The target is a PilZ domain-containing protein from Nitrospiraceae.

Target sequence: MAPDTPTSKPSARDRRAYFRVNTVLPISIQAETDTTEGEFIEKSVNISGGGMSVTVNVAYRPDDVLSITLILPDQVTFKTYAEVLWLDPLPYHAGTYRLHARFVRMNTQNQELLIRHILGFQRSRLENHYSA

Starting antibody Fv, numbered sequentially along each chain: VH: QVQLQQSDAELVKPGASVKISCKASGYDVTKLAMHWVKQKPEQGLEWIGYIYLGRGKTKYNEKFKGKATLTADKSSSTAYMQLNSLTSEDSAVYFCKMMPPYYWGQGTTLTVSS VL: DIVMTQSQKFMSTSLGNRVSVTCKASQNVDLFLAWFQQKPGQSPKTLIYSIYDRHSGVPDRFTGSGSGTDFTLTINNVQSEDLAEYFCQQSYSDPYTFGGGTKLEIK

Modelled complex:
């Protein structure tokens, strides 16, 4: 099998996908096969165009695929799937974990939508920093 | 675009009960929580509790347990708040709000007068 | 309960000025801090959530800043329609509590 030849360096547009922001978003997280919970809870998330981390109280396993729905500020319901990468148990909080996941099955249009919102958060915060 | 429409102002006597409604229109809101907030002049805003419109799961500010009862009708996307054993301290404007996506109803004025 | 304190109940300013409304939490509220605007006779309107992030349709002259326990809503280039009462709210821990409000007036 030939080695990966690429320009492994992402394009300027691809690099935007790596910017991460911390924010509070309404989120619904379910295992892909689970139909029982779909209520939105506001959670502190760290999110990029490529993935996210968030605190959960379910011990998902690596390679589990989760159905994730976010509500973005313009009432934009953003539905996606994320593959569990790992969980960190949280100290002093038994049964609570920091979930780390990458987005999968995301089409180009949805990826651009998510990246635009993330850059909007980042830009607003840079303006705040300089104005203060 | 979610819009929250509350029931009309109420004038009631001490000791009575009242039921205030908040109807959400727009997209499917059954997975969202409806919050209730009390506003008295000069006393600011107090959070009463929430109810999920779909399953009816509730959470109450301890201060309002026994005073307020939250219910919902999933089929009409309507939340209700019943206030019991009314006194003049219950006179206020009551708001519903949808925590996400951060919309507020127009408010319902309750006047408890002897 | 987490106490949210807005130490200035009233503020006066002139059109075009920059004003800052402050809010202090009695303990760390992480990112769970929002700002609302309420004009006389109206329901509140959401301005800022997650300390920094403007709600859709809010002019960019409204900015939020701060962290942990100390938060500021800054209004640049004050316009006549900005005459209102401003509230902070934490949603980190129930009961979700509001600041006492700050009324902004124009001289």
């Amino acid at each position: 099998m030939a080695p990966d030849t690429p320009t492994s360096k992402p394009s300027a547009r691809d690099r935007r996908a790596y910017f991460r922001v911390n924010t509070v978003l309404p989120i619904s997280i379910q295992a892909e096969t689970d139909t029982t919970e779909g209520e939105f809870i506001e959670k502190s998330v760290n999110i990029s165009g490529g993935g996210m981390s968030v605190t959960v109280n379910v011990a998902y396993r690596p390679d589990d695929v989760l159905s994730i729905t976010l509500i973005l500020p313009d009432q934009v319901t953003f539905k996606t799937y994320a593959e569990v990468l790992w969980l960190d148990p949280l100290p002093y909080h038994a049964g609570t974990y920091r979930l780390h996941a990458r987005f999968v099955r995301m089409n180009t249009q949805n990826q651009e939508l998510l990246i635009r919102h993330i850059l909007g958060f980042q830009r607003s915060r840079l303006e705040n920093h300089y104005s203060a | 675009q979610v819009q929250l429409q509350q029931s009309d102002a109420e004038l009631v006597k001490p000791g009575a009960s009242v039921k205030i409604s908040c109807k959400a229109s727009g997209y499917d809101v059954t997975k969202l929580a409806m919050h209730w907030v009390k506003q008295k002049p000069e006393q600011g805003l107090e959070w009463i509790g929430y109810i999920y419109l779909g399953r009816g799961k509730t959470k109450y500010n301890e201060k309002f347990k026994g005073k307020a009862t939250l219910t919902a009708d999933k089929s009409s996307s309507t939340a209700y708040m019943q206030l019991n054993s009314l006194t003049s301290e219950d006179s206020a404007v009551y708001f519903c709000k949808m925590m996400p996506p951060y919309y507020w109803g127009q408010g319902t004025t309750l006047t408890v007068s002897s | 309960d987490i106490v949210m304190t807005q130490s200035q109940k009233f503020m006066s300013t002139s059109l075009g000025n920059r004003v800052s409304v402050t809010c202090k939490a009695s303990q760390n509220v992480d990112l769970f801090l929002a700002w609302f605007q309420q004009k006389p006779g109206q329901s509140p309107k959401t301005l800022i959530y997650s300390i920094y992030d403007r709600h859709s349709g809010v002019p960019d002259r409204f900015t939020g800043s701060g962290s942990g326990t100390d938060f500021t809503l800054t209004i640049n280039n004050v316009q006549s329609e900005d005459l209102a009462e401003y509230f902070c709210q934490q949603s980190y821990s129930d009961p979700y509590t509001f600041g006492g409000g700050t009324k902004l007036e124009i001289k």

All structures and binding changes here are computed predictions, not measurements.

## Variant 1: CDR-H1 and CDR-L1

Heavy-chain p.Tyr27Ala with light-chain p.Phe32Gln is predicted to weaken binding relative to the parent (the best design so far, here the starting Fv). Tyr27 only grazes target Gln75, and alanine makes no stable contact. Phe32 rests on target Val24, Glu42, Lys43 and Ser44; glutamine keeps most of that packing and adds backbone hydrogen bonds. Elsewhere, heavy-chain Lys57 loses its salt bridge to target Glu39, and packing on Gln75 thins. Either mutation could be responsible.

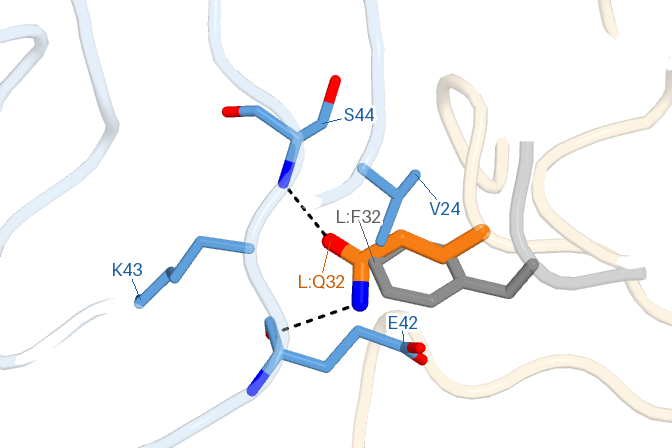
Light-chain p.Phe32Gln (old side chain gray, new orange) beside target Val24, Glu42, Lys43 and Ser44 (blue). Each close-up shows one of several predicted models, with close polar atoms joined by dashes; a bond that most other predictions lack is treated as absent in the text.

## Variant 2: CDR-H2 and CDR-L1

The variant with heavy-chain p.Tyr52Phe and light-chain p.Phe32Trp should, by prediction, bind less tightly than the parent. Removing the Tyr52 hydroxyl costs a hydrogen bond to the target's Phe40 backbone, while Trp32 reaches only the residues phenylalanine already covers. The Lys57 salt bridge disappears again. The hydroxyl is a plausible cause, but it isn't tested alone.

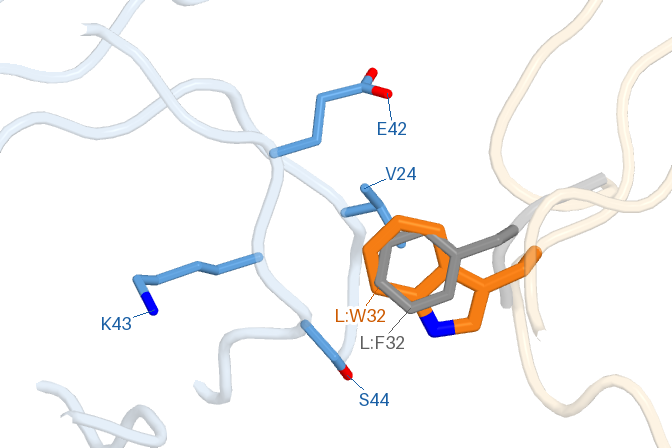
Light-chain p.Phe32Trp with target Val24, Glu42, Lys43 and Ser44.

## Variant 3: CDR-L1

Light-chain p.Leu31Val renders the Fv far less potent at binding in the prediction. Leucine packs against target Asn22 and Thr23. Valine is shorter and branches closer to the backbone, so it may fit that surface poorly, though the variant has no reliable pose in which to check.

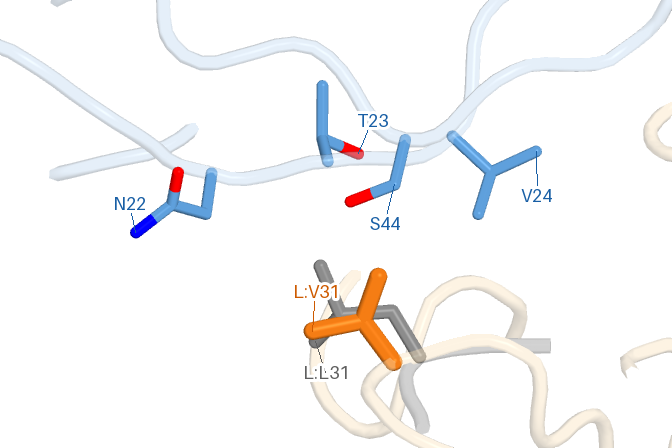
Light-chain p.Leu31Val with target Asn22, Thr23, Val24 and Ser44.

## Variant 4: CDR-L2

Light-chain p.Tyr52Trp plus p.Arg54Tyr underperforms the parent by a wide margin in predicted binding. In the parent, Tyr52 lies against target Arg125 and hydrogen-bonds through its backbone to Ser124, while Arg54 pairs with target Glu127. Added bulk or lost charge could matter, but the variant cannot be placed with confidence.

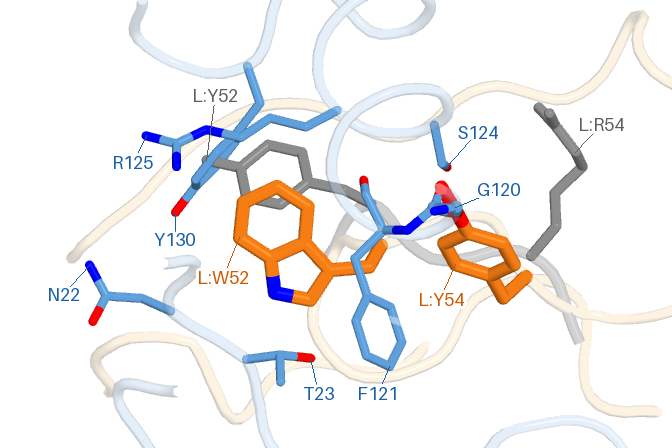
Light-chain p.Tyr52Trp and p.Arg54Tyr with target residues including Phe121, Ser124 and Arg125.

## Variant 5: CDR-H1

Set against the parent, heavy-chain p.Lys31Val has far inferior predicted binding. Lys31 lies along target Glu39 and Phe40, and its backbone hydrogen-bonds to that of Phe40. No trustworthy pose emerges with valine. I infer that this acidic stretch suits a long, positive side chain better than a short, branched one.

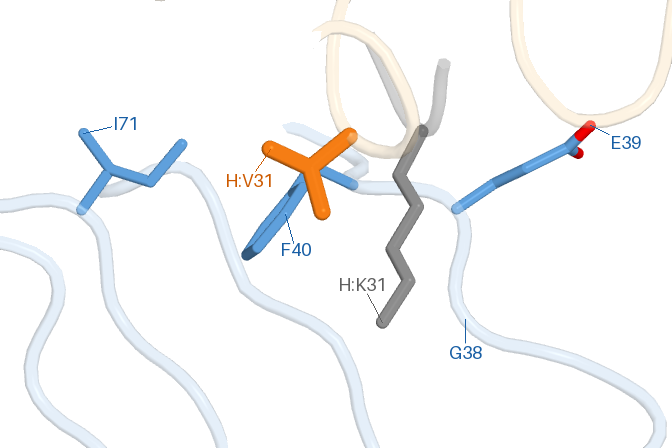
Heavy-chain p.Lys31Val, laid onto the parent's pose, with target Gly38, Glu39, Phe40 and Ile71.

## Variant 6: CDR-H2 and CDR-L2

With heavy-chain p.Tyr52Asn and light-chain p.Tyr52Arg, the modelled complex is likely much looser than the parent's. The heavy-chain mutation removes the ring on target Glu39 and the hydroxyl bonded to Phe40. The light-chain one puts a positive charge near target Arg125. Both look costly, but the pose is too uncertain to apportion blame.

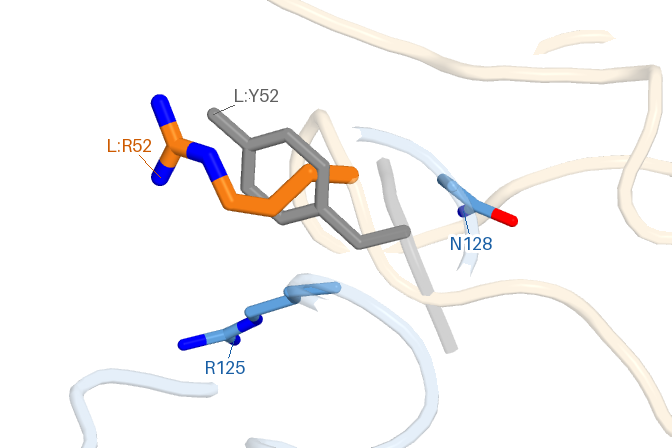
Light-chain p.Tyr52Arg with target Arg125 and Asn128.

## Variant 7: CDR-L2

Light-chain p.Tyr52Ser with p.Asp53Ile strengthens predicted binding, and both mutations carry forward. Ser52 still touches target Arg125 but loses the backbone hydrogen bond to Ser124. Asp53 has a hydrogen bond to target Thr23, a salt bridge to Arg125 and contact with Phe121; isoleucine simply packs on Phe121 and Arg125.

Polar bonds are lost, yet the design improves. Burying a carboxylate costs hydration, so a hydrocarbon may sit better beside the phenyl ring and arginine's aliphatic stem. Serine's small size could also contribute.

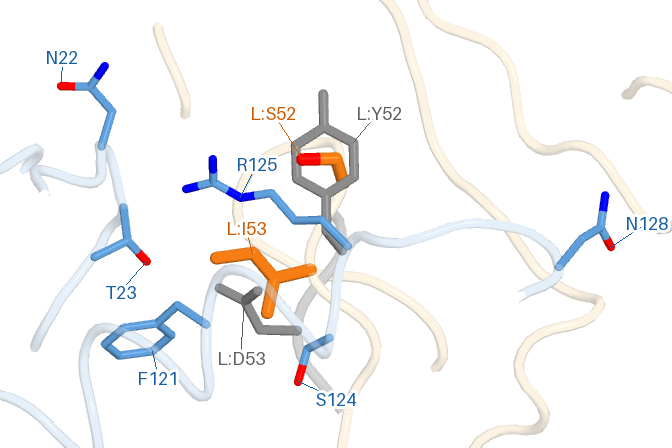
Light-chain p.Asp53Ile and p.Tyr52Ser with target residues including Thr23, Phe121, Ser124 and Arg125.

## Variant 8: CDR-H3

The heavy-chain p.Pro100Gly variant is expected to bind more tightly, and it becomes the parent. Proline at this stage packs on target Glu42, whereas glycine only brushes Glu42 and Pro26. Local contacts don't explain the gain, but heavy-chain Leu32 now reaches target Ile71. Perhaps a more flexible loop lets the heavy chain settle closer.

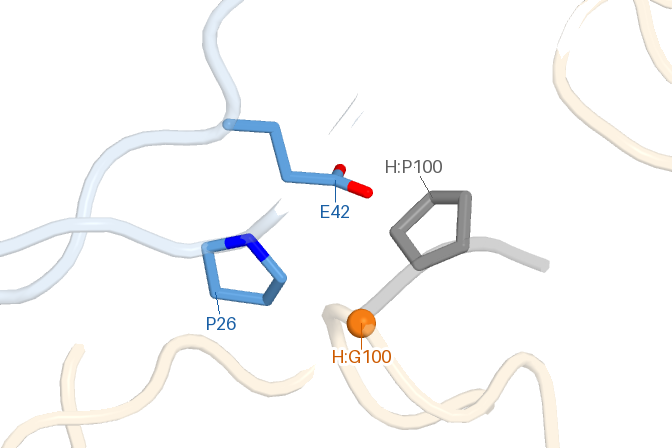
Heavy-chain p.Pro100Gly with target Pro26 and Glu42, the old binder laid onto the new pose.

## Variant 9: CDR-H3

Heavy-chain p.Met99His with p.Tyr103Lys makes the Fv a far less potent binder in the prediction. Met99 packs on target Phe40 and Glu42, while Tyr103 now hardly meets target Gln75. A rigid, polar histidine may be a poor substitute for pliable methionine, but there is no dependable pose, and the lysine could matter too.

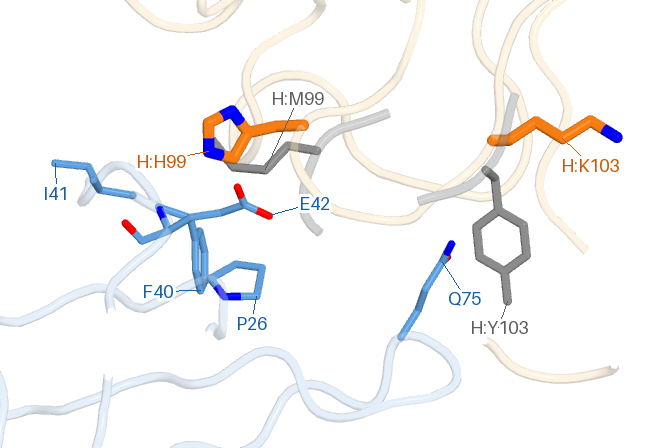
Heavy-chain p.Met99His and p.Tyr103Lys with target Pro26, Phe40, Ile41, Glu42 and Gln75.

## Variant 10: CDR-H1 and CDR-H2

Heavy-chain p.Lys31Arg plus p.Lys57Arg outperforms the parent in predicted binding, and both are kept. Arg31 preserves lysine's packing and backbone bond with target Phe40, adding contact with Glu37 and hydrogen bonds to Ser28 and the Gly38 backbone. Lys57 by now scarcely reaches target Glu39, but Arg57 forms a salt bridge with it. Arginine's reach and broad hydrogen-bonding head plausibly help at both sites, though their shares are unknown.

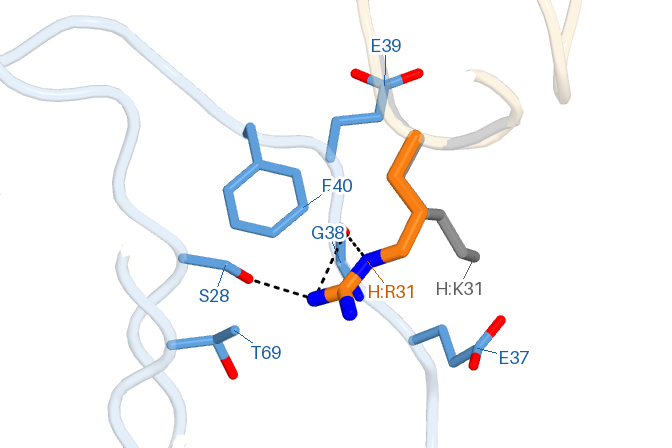
Heavy-chain p.Lys31Arg with target Ser28, Glu37, Gly38, Glu39, Phe40 and Thr69.

## Variant 11: CDR-L1

Compared with the parent, light-chain p.Leu31Asp shows inferior predicted binding. It trades packing on target Asn22 and Thr23 for a hydrogen bond to Ser44. Across the interface, heavy-chain Asp28 ends up near the like-charged target Glu37, and heavy-chain Tyr27 loses the contacts it has acquired with target Ile71, Gln75 and Thr77. Together with the valine result, this suggests that leucine's particular nonpolar shape helps seat the Fv.

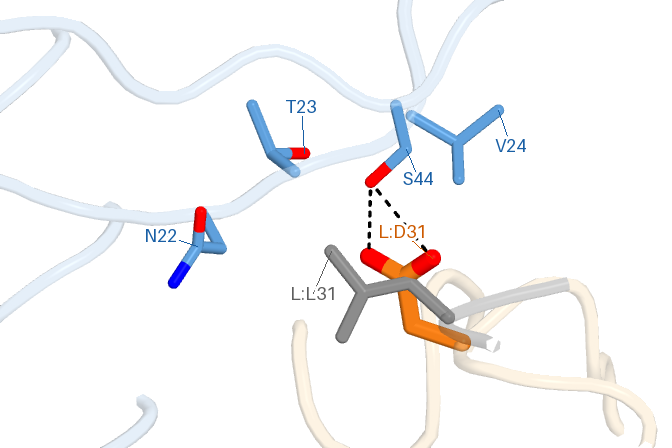
Light-chain p.Leu31Asp with target Asn22, Thr23, Val24 and Ser44.

## Variant 12: CDR-H1 and CDR-H2

The complex carrying heavy-chain p.Tyr27Gln and p.Tyr52Trp is predicted to be looser than the parent's. Tyr27 packs on target Ile71 and Gln75 and hydrogen-bonds to Thr77, while glutamine merely skims Thr77. Trp52 retains the Glu39 contact and the bond to the Phe40 backbone, but not tyrosine's packing on Phe40. Heavy-chain Tyr102 also loses its hydrogen bond to target Glu42. Both mutations give up packing, so either may contribute.

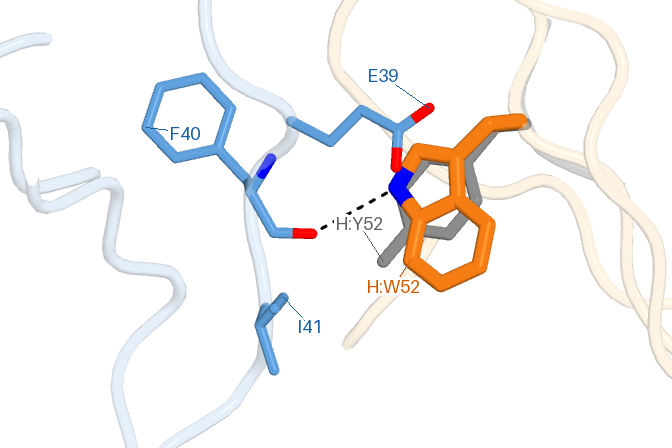
Heavy-chain p.Tyr52Trp with target Glu39, Phe40 and Ile41.

## Variant 13: CDR-H2

Heavy-chain p.Arg55Ser leaves predicted binding about unchanged, and the parent stays. Arginine's hydrogen bond to the target's Glu37 backbone gives way to one from serine to Glu39. The charge seems dispensable here, perhaps because Arg57 already pairs with Glu39.

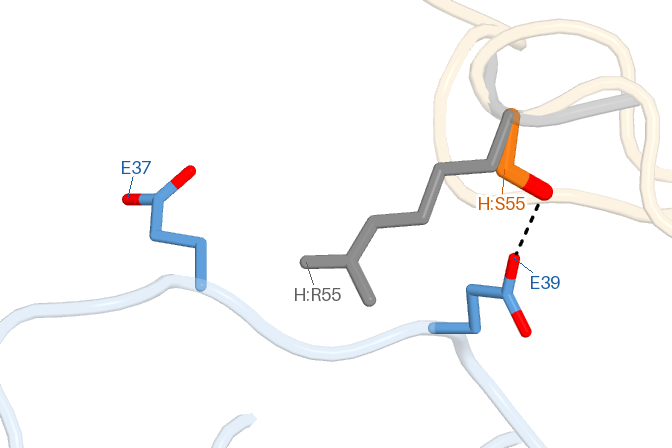
Heavy-chain p.Arg55Ser with target Glu37 and Glu39.

## Variant 14: CDR-H1 and CDR-H2

The heavy-chain p.Tyr27Ser and p.Tyr52Trp variant is expected to bind less tightly than the parent. Serine holds none of Tyr27's contacts with target Ile71, Gln75 and Thr77. Trp52 again stops packing on target Phe40, and the bond from Tyr102 to Glu42 again goes. Since this variant shares Trp52 with variant 12, the two cannot separate the cost of tryptophan from that of losing Tyr27.

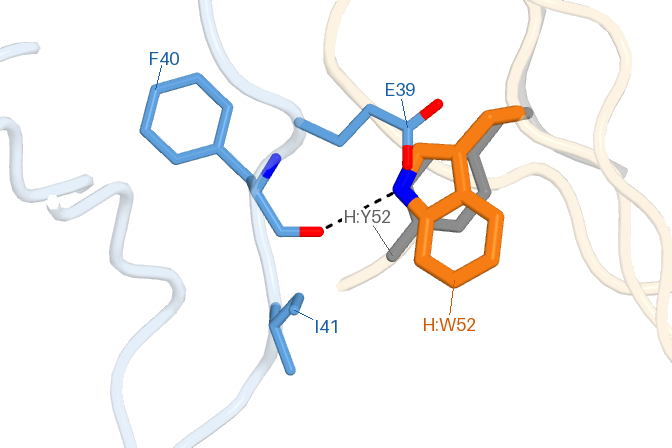
Heavy-chain p.Tyr52Trp with target Glu39, Phe40 and Ile41.

## Variant 15: CDR-L2

Light-chain p.Ile53Leu with p.Arg54Asp renders the Fv less potent in predicted binding. Leucine touches the same target residues as isoleucine: Thr23, Phe121 and Arg125. Arg54, however, hydrogen-bonds to the backbone of target Arg123 and Ser124, and aspartate makes no lasting contact. Position 54 is the likelier culprit, since a carboxylate cannot donate hydrogen bonds to backbone carbonyls, but it isn't isolated.

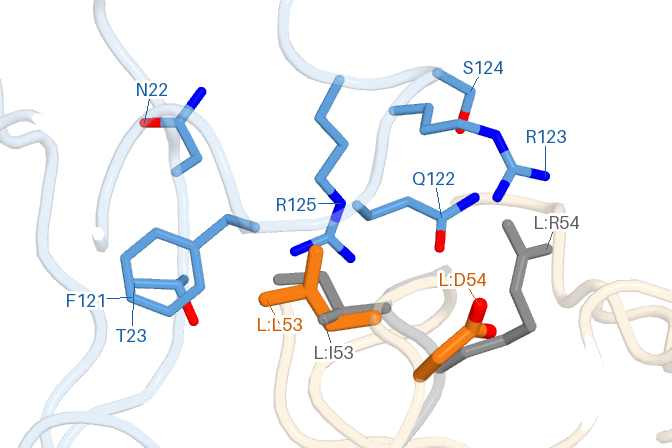
Light-chain p.Ile53Leu and p.Arg54Asp with target residues including Thr23, Phe121, Arg123, Ser124 and Arg125.

## What the predictions favor

The best design is variant 10, which has a confidently modelled interface and far better predicted binding than the start. It carries heavy-chain p.Lys31Arg, p.Lys57Arg and p.Pro100Gly, and light-chain p.Tyr52Ser and p.Asp53Ile.

Final sequence: VH: QVQLQQSDAELVKPGASVKISCKASGYDVTRLAMHWVKQKPEQGLEWIGYIYLGRGRTKYNEKFKGKATLTADKSSSTAYMQLNSLTSEDSAVYFCKMMGPYYWGQGTTLTVSS VL: DIVMTQSQKFMSTSLGNRVSVTCKASQNVDLFLAWFQQKPGQSPKTLIYSISIRHSGVPDRFTGSGSGTDFTLTINNVQSEDLAEYFCQQSYSDPYTFGGGTKLEIK

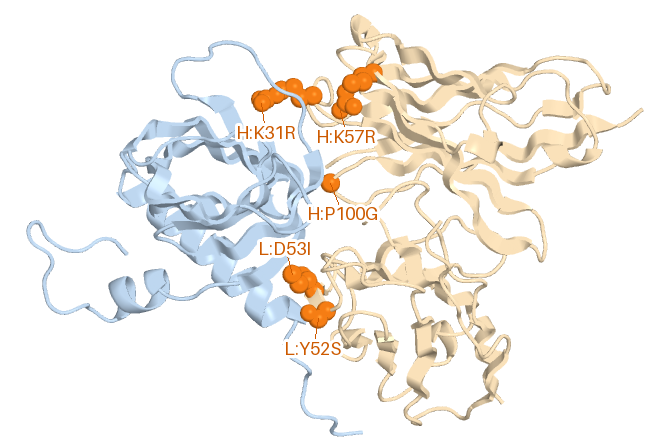
The whole final complex, target pale blue and binder pale orange, with side chains that differ from the start as orange spheres.

Along the target's acidic stretch from Glu37 to Glu42, the predictions favor long, positive side chains at heavy-chain 31 and 57, with arginine the best tried. Heavy-chain Tyr52 supplies both a ring and a hydrogen-bond donor at target Phe40, and Tyr27 covers target Ile71, Gln75 and Thr77. In CDR-H3, they favor pliable methionine at 99 and glycine at 100. Heavy-chain 55 tolerates serine.

On the light chain, they favor Leu31 and Phe32 against the target strands around Thr23 and Lys43. Facing the target helix from Phe121 to Arg125, they favor a small residue at 52, an aliphatic one at 53 and arginine at 54.

The clearest things to avoid, each tested alone, are valine at heavy-chain 31 and valine or aspartate at light-chain 31. Evidence from paired mutations also argues against replacing heavy-chain Tyr27, Tyr52 or Met99, swapping light-chain Phe32 or Arg54, or putting tryptophan or arginine at light-chain 52.